Biochemist: The target is the organic hydroperoxide resistance transcriptional regulator, a bacterial protein that senses organic peroxides, and the sequence shown may be only one domain of it. The binder is a 68-residue minibinder.

Target sequence: MLCFALYSAGHAMQQAYKPLLDPLGLTYPQYLVLAALWAEDDQTLGALATQMQLASNTLTPLVKRLEAKGMLTRRRDPADERQVRIALTKTGRALQAHSVEVSRCFLDRTGLSMEQAIRLRDDVLGLRDTLREASDKDSAAGDAYISGGQKKAGH

Starting binder: SHYTEAEQREITREIVERYLYHDALHAPEPKPLEEVVAAIKREVAEALGDDGFNALVDRLTEELMHAR

Predicted complex (target, then binder):
Amino acid sequence: MLCFALYSAGHAMQQAYKPLLDPLGLTYPQYLVLAALWAEDDQTLGALATQMQLASNTLTPLVKRLEAKGMLTRRRDPADERQVRIALTKTGRALQAHSVEVSRCFLDRTGLSMEQAIRLRDDVLGLRDTLREASDKDSAAGDAYISGGQKKAGH
Amino acid sequence: SHYTEAEQREITREIVERYLYHDALHAPEPKPLEEVVAAIKREVAEALGDDGFNALVDRLTEELMHAR
Repeated sequence: MLCFALYSAGHAMQQAYKPLLDPLGLTYPQYLVLAALWAEDDQTLGALATQMQLASNTLTPLVKRLEAKGMLTRRRDPADERQVRIALTKTGRALQAHSVEVSRCFLDRTGLSMEQAIRLRDDVLGLRDTLREASDKDSAAGDAYISGGQKKAGH
Repeated sequence: SHYTEAEQREITREIVERYLYHDALHAPEPKPLEEVVAAIKREVAEALGDDGFNALVDRLTEELMHAR
């Protein structure tokens, strides 16, 4: 039940955002990219991907679509030409003014107080971090095993 | 140019709401509430040119946290 509960709740959440984001011309993943840039503008594509916990090949189409909509720009990092920097346009920055109303309307649809939403968020993020840590240990254990591994002392 | 008491409250409320909704719903790595509140207080002080609004920030934060 837990795995399906998380999967189905994630789908329901995106469907609830749809009528709130459609007037802005945004999908939920595009909105999350903008939210990350509203918090910290002018990031490399790699830093943004790490922050959002997305593979770069998942993030790139989202960023390209937002660039095509005039919400952000991509440019080579002047300090390192191998890296792409992402920055908001005036139009993309101006959309932040709508985010409070979108958030208020979404939270109203959940029937949760902000405190209840935060408690649920913390529980879900705790699970995410536990599962991510387990995946990291599997990779490290595989590396140690391949290289003639030493027994790991507790994690 | 100068803000009335009503305008000061509304500016403060807008800043409180923006930070708390972002942290609650969108931040991939949320911060402890006291850190979020400290950031709100700094931005309110800058916006209003006066650091005398900390109690108002605390009250509005409490209201928003428990609103239905």

The residue that catches my eye is the binder's Y21, an aromatic side chain on helix 1, in the middle of the site. Before we change it, what kind of evidence do we have?

Structural biologist: Only computed evidence. The structures are models, each effect is read from how a prediction model rates the interface, and no experiment has confirmed any of it.

Biochemist: Then take the first trial, Y to R at position 21. This trades an aromatic ring for a long, positively charged chain. How does it fare?

Structural biologist: It scores far below the parent, which is still the starting design. In the parent, Y21 lies against the target's V100, S103, R104 and M114. With R21, the model can't settle on a reliable placement for the binder, so there are no new contacts to interpret. A likely reason is the loss of the aromatic ring from a mostly buried spot. The parent stays.

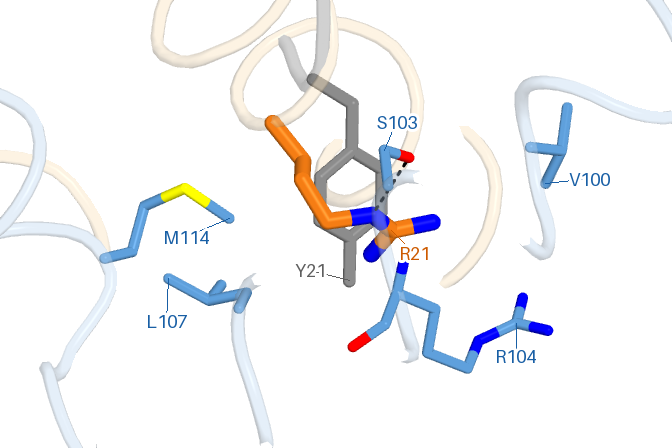
Y to R at position 21, with the old side chain in gray, the new one in orange and the target's V100, S103, R104, L107 and M114 in blue. These views use one predicted model apiece and draw its polar contacts as dashes; some don't hold up in repeat predictions, and the text doesn't count them.

Biochemist: Next is A to L at position 67, near the end of the binder, just past helix 3. Does a larger nonpolar side chain matter there?

Structural biologist: The mutation is predicted to be neutral. A67 makes only slight contact with the target's S113 and M114, and L67 does no more. The added bulk probably finds no target surface to cover. The parent is unchanged.

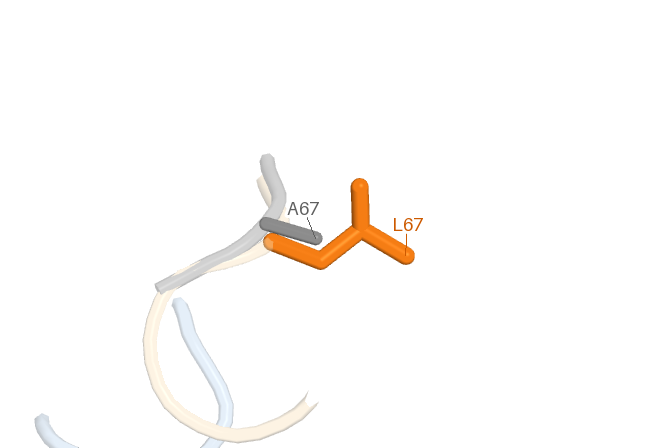
A to L at position 67, where no target residue is close enough to be drawn.

Biochemist: Back to position 21, this time Y to P. What does proline do?

Structural biologist: It is predicted to be strongly deleterious. Once more the model finds no dependable placement, so the tyrosine's contacts with V100, S103, R104 and M114 have no modelled replacement. Like arginine, proline lacks the aromatic ring, and that shared loss may explain both results. Y21 stays in the parent.

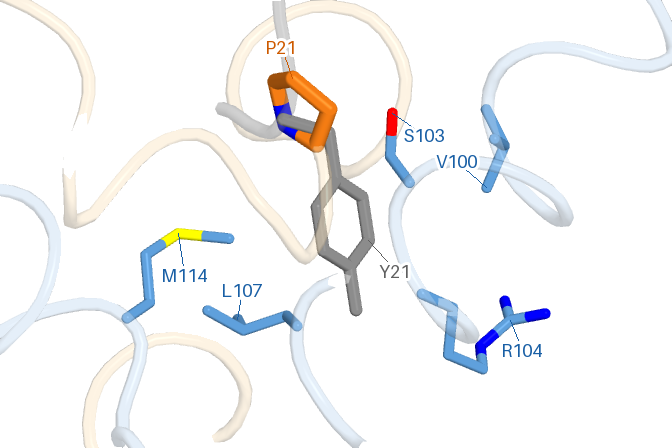
Y to P at position 21, laid onto the earlier design's pose, with the target's V100, S103, R104, L107 and M114.

Biochemist: Three residues further along helix 1 is a small one. What about A to L at position 24?

Structural biologist: It scores level with the parent. A24 already touches the target's M114 and I118; L24 keeps both and adds A117. Elsewhere, the backbone hydrogen bond from the binder's P28 to the target's R128 disappears. The gain and the loss may offset each other, though the contacts can't prove it. The parent keeps A24.

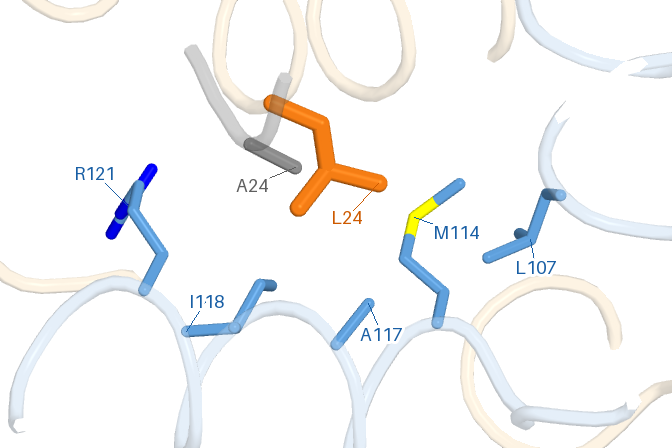
A to L at position 24, with the target's L107, M114, A117, I118 and R121.

Biochemist: That brings up P28 itself, in the loop after helix 1. Now P to F at position 28.

Structural biologist: This one is a better predicted binder than the parent. P28 rests on the target's Q51, and its backbone bonds to R128. F28 gives up both and instead covers L32, A36 and M52, where a large aromatic side chain probably suits the nonpolar surface. The neighbors shift too: the binder's D23 loses its salt bridge and backbone hydrogen bond to R121, while the backbones of A24 and L25 now bond to R121. L25 also trades S103 for A117. The mutation is carried forward, so the new parent has F28.

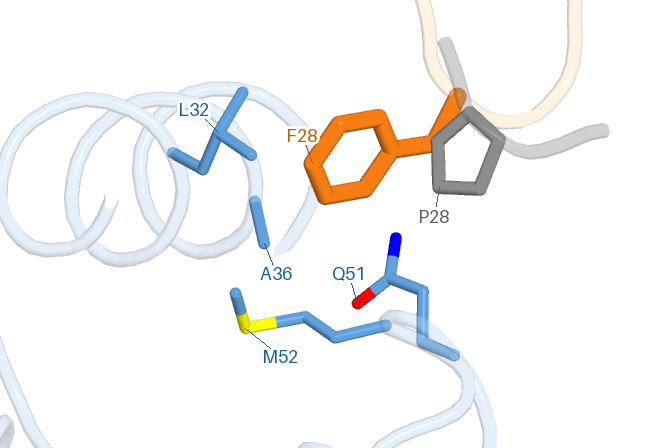
P to F at position 28, with the target's L32, A36, Q51 and M52.

Biochemist: In that parent, D23 has been left without a steady partner on the target. Does D to H at position 23 change anything?

Structural biologist: Yes, predicted binding is stronger. H23 lies against the target's I118, and its backbone bonds to R121. The binder's A24 regains M114 and I118 but loses its backbone bond to R121, and L25 regains S103. On the other side of the ledger, H22 loses its hydrogen bond to S99 and its contact with V100. Replacing a small acid with a larger ring may favor contact with I118, but so many neighbors move that the cause is uncertain. H23 joins F28 in the parent.

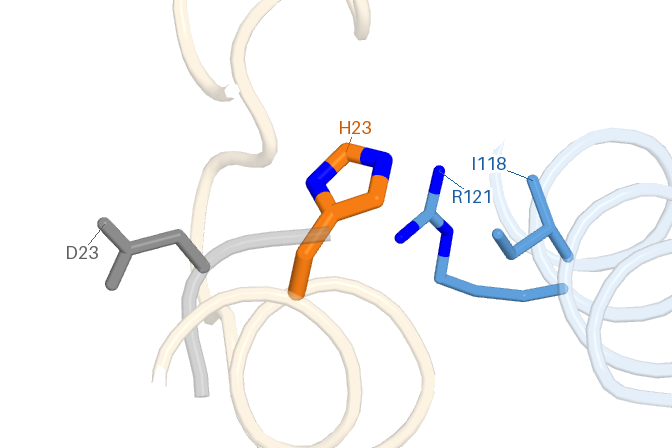
D to H at position 23, with the target's I118 and R121.

Biochemist: Now over to helix 3, with M to T at position 65.

Structural biologist: It scores below the parent. M65 covers the target's M114, E115 and I118, and its backbone pairs with the backbone of E115. T65 keeps that backbone pairing but loses the side-chain packing. Threonine is probably too short and too polar to fill the same space. M65 stays.

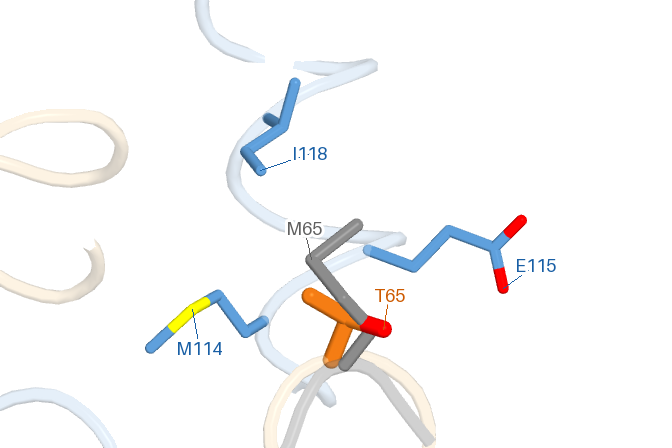
M to T at position 65, with the target's M114, E115 and I118.

Biochemist: On helix 1, E17 forms a salt bridge with the target's R104. What happens with E to R at position 17, which reverses the charge?

Structural biologist: The swap is predicted to be harmless. The salt bridge goes, as expected with two positive charges, and R17 lies against V100 instead. The new contact may make up for the lost one. The parent keeps E17.

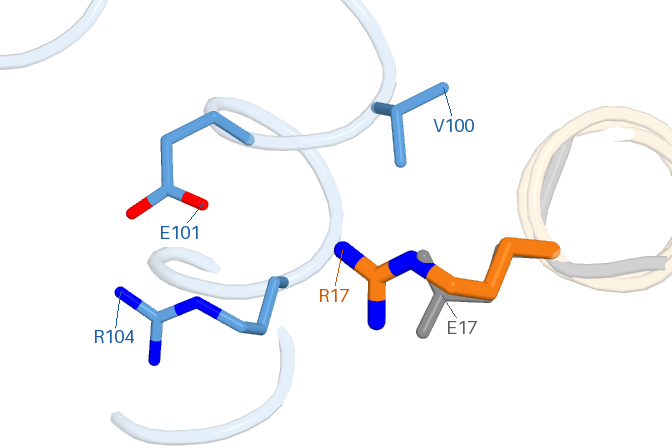
E to R at position 17, with the target's V100, E101 and R104.

Biochemist: Then L to M at position 64, on helix 3. Both side chains are nonpolar, but their shapes differ.

Structural biologist: No real change is predicted. L64 packs against the target's M114, while M64 only grazes it. That lighter contact doesn't lower the score, so this packing seems to contribute little by itself. L64 remains in the parent.

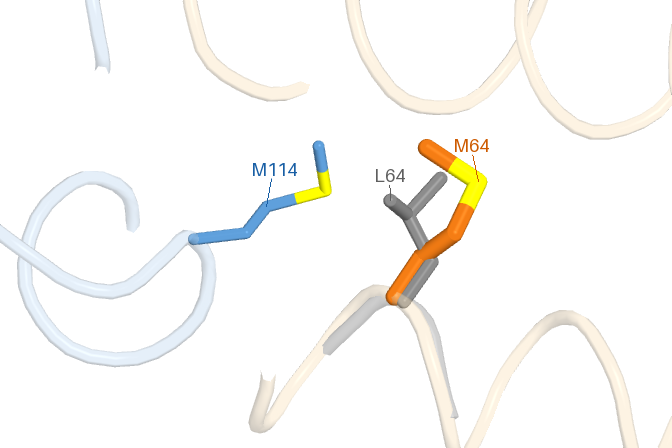
L to M at position 64, with the target's M114.

Biochemist: Also on helix 3, E to D at position 62. This shortens the side chain and keeps its charge.

Structural biologist: It neither helps nor harms in the prediction. Neither E62 nor D62 has a steady contact with the target, which fits the flat result. The parent carries on as it was.

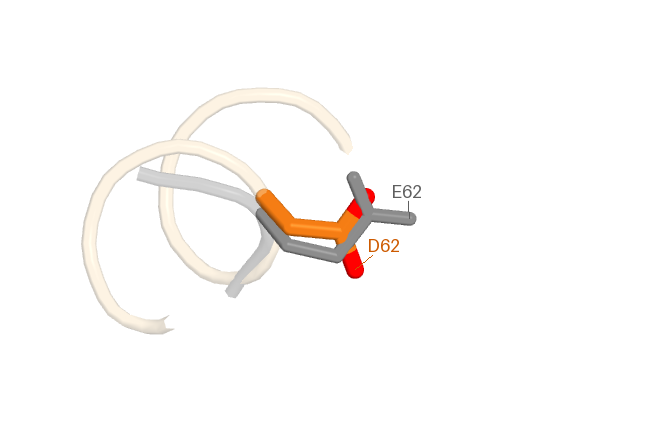
E to D at position 62, where no target residue is close enough to be drawn.

Biochemist: Let's return to position 28, now F to M. Does the side chain there have to be aromatic?

Structural biologist: Apparently not, because M28 is about as good a predicted binder as the parent. Both residues cover the target's L32, A36, Q51 and M52, and with M28 the binder's Y21 also reaches L107. The likely common factor is a large, mostly nonpolar side chain. F28 stays in the parent.

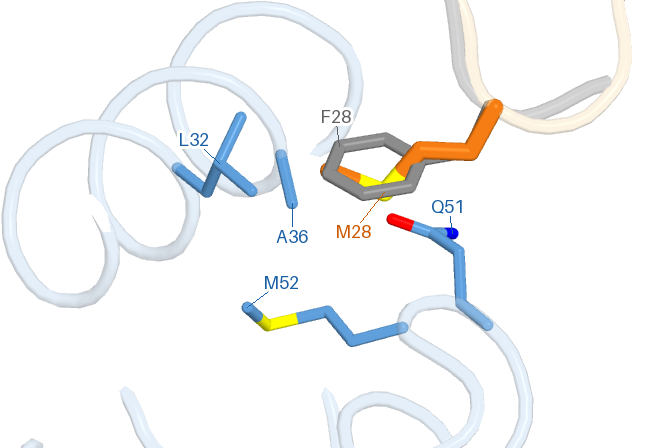
F to M at position 28, with the target's L32, A36, Q51 and M52.

Biochemist: And a nonpolar residue at position 17, E to M?

Structural biologist: Also predicted to be neutral. M17 loses the salt bridge with the target's R104 and rests on V100, much as R17 does, while the binder's Y21 picks up L107. An acid, a base and a nonpolar side chain all score alike here, so the salt bridge doesn't appear essential. E17 stays.

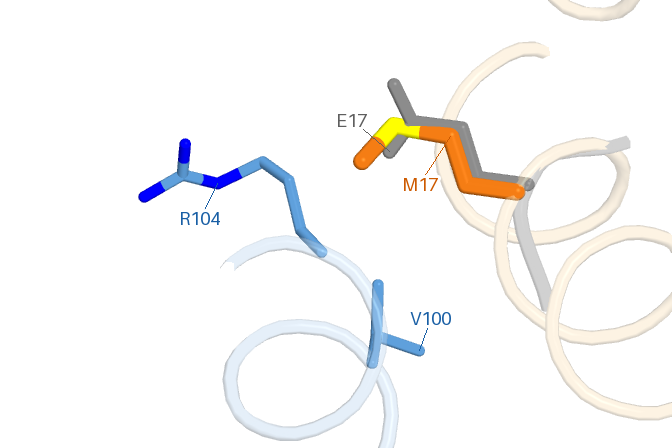
E to M at position 17, with the target's V100 and R104.

Biochemist: H26 sits near the end of helix 1. What does H to Y at position 26 do?

Structural biologist: It scores about the same as the parent. H26 touches the target's Y17, Y31 and A35 and hydrogen-bonds to Y31 and S103. Y26 keeps all three packing contacts and adds L32; it keeps the bond to S103 but exchanges the one to Y31 for one to Y17. Since tyrosine can both pack and hydrogen-bond, it probably replaces histidine without a net gain. The parent retains H26.

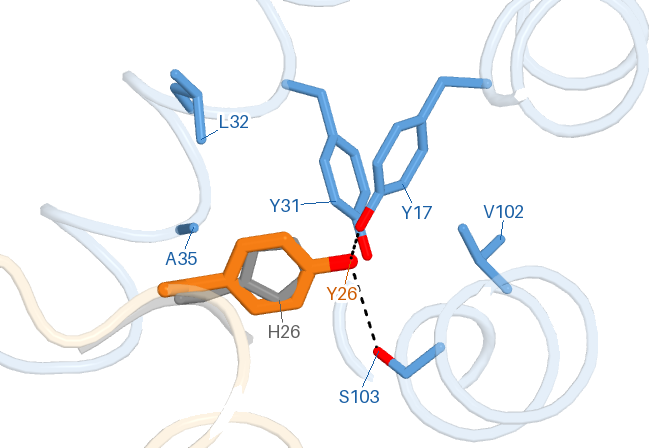
H to Y at position 26, with the target's Y17, Y31, L32, A35, V102 and S103.

Biochemist: A to L at position 67 comes up again, now in a parent with F28 and H23. Does the new background matter?

Structural biologist: Not in the prediction, where the mutation is again neutral. Both A67 and L67 come only marginally near the target's S113. The larger side chain still seems to have nothing to cover. The parent is unchanged.

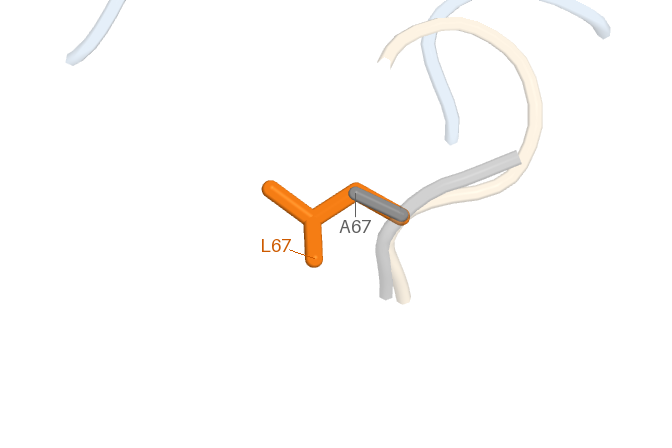
A to L at position 67 in the later parent, where no target residue is close enough to be drawn.

Biochemist: Position 26 again, with H to L. Leucine can pack, but its side chain can't hydrogen-bond.

Structural biologist: This variant scores far above the parent. L26 gives up the hydrogen bonds to the target's Y31 and S103 and the contact with Y17. It keeps its packing on Y31 and A35 and gains W38, while the binder's F28 also reaches A35. A fully nonpolar side chain probably suits this surface better than histidine or tyrosine, both of which carry polar groups. L26 is carried forward, alongside F28 and H23.

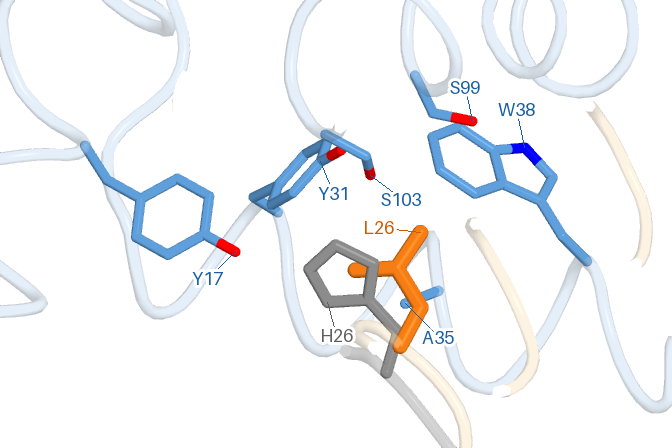
H to L at position 26, with the target's Y17, Y31, A35, W38, S99 and S103.

Biochemist: At the very end of the binder, R68 pairs with the target's D108. What about R to H at position 68?

Structural biologist: Its predicted effect is negligible. The salt bridge with D108 is lost, and H68 has only faint contact with S113 and Q116. The pairing therefore seems dispensable, perhaps because it lies at the chain's end. R68 stays in the parent.

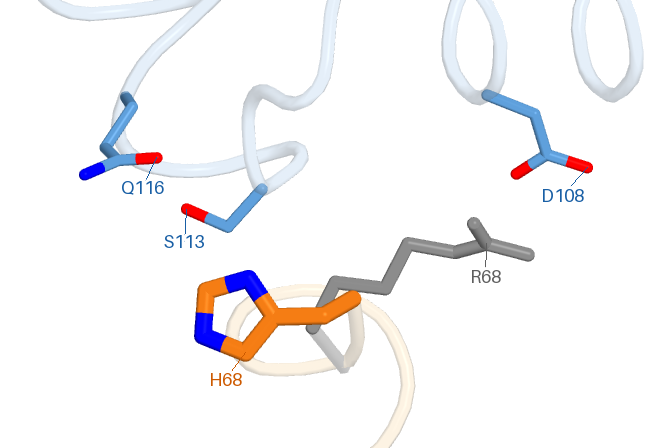
R to H at position 68, with the target's D108, S113 and Q116.

Biochemist: And F to P at position 28, which restores the original residue there, but now beside L26 and H23?

Structural biologist: It is a poorer predicted binder than the parent. F28 covers the target's L32, A35, A36, Q51 and M52, whereas P28 keeps only A36. Some contacts appear elsewhere: the binder's R18 meets Q96, the H22 side chain bonds to the backbone of A35, and L25 meets L107. H66, though, loses its packing on E115. The smaller proline probably leaves too much nonpolar surface uncovered. F28 stays.

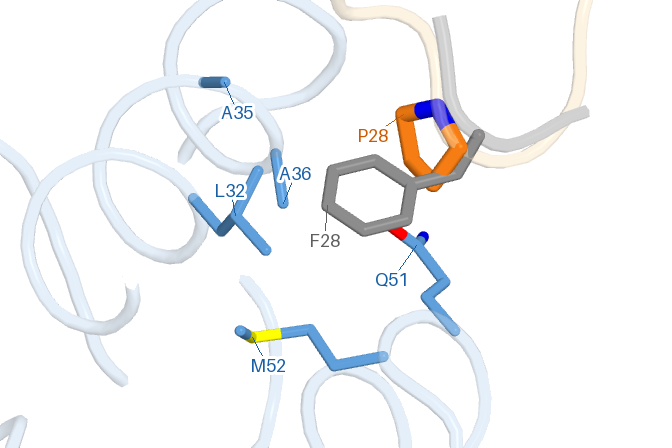
F to P at position 28, with the target's L32, A35, A36, Q51 and M52.

Biochemist: So which design ends up best overall?

Structural biologist: The parent from that last trial, which differs from the starting design by P28F, D23H and H26L. It scores far above the start, and its modelled interface is confident.

Final binder: SHYTEAEQREITREIVERYLYHHALLAFEPKPLEEVVAAIKREVAEALGDDGFNALVDRLTEELMHAR

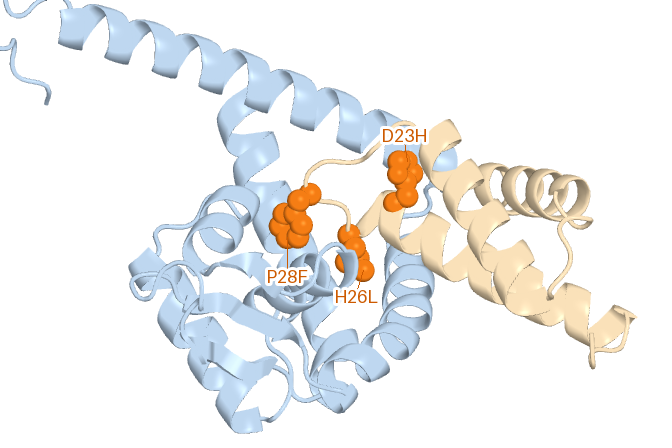
The whole final complex, with the target in pale blue, the binder in pale orange and the side chains that differ from the start as orange spheres.

Biochemist: What, then, does this target want from a binder?

Structural biologist: The predictions favor nonpolar side chains across the middle of the site. Position 21 looks the most sensitive: they favor keeping tyrosine against V100, S103, R104 and M114, and avoiding arginine or proline. At position 26, leucine is favored beside Y31, A35 and W38, over histidine or tyrosine. Position 28 wants a large, mostly nonpolar side chain over L32, A36 and M52; phenylalanine and methionine score alike, and proline does worse. At position 65, methionine is favored over the shorter, more polar threonine.

Biochemist: And the places where we should be less sure?

Structural biologist: Histidine beats aspartate at position 23, but neighboring contacts moved as well and no other residue was tried, so the reason stays open. The salt bridges from E17 to R104 and from R68 to D108 look dispensable, so charge pairing at those two edges shouldn't come at the expense of the nonpolar core. Positions 24, 62, 64 and 67 tolerated the single change tried at each. L20, L25, E29, P30 and H66 also touch the target in the final model, but they were never mutated, so their importance is untested even by prediction.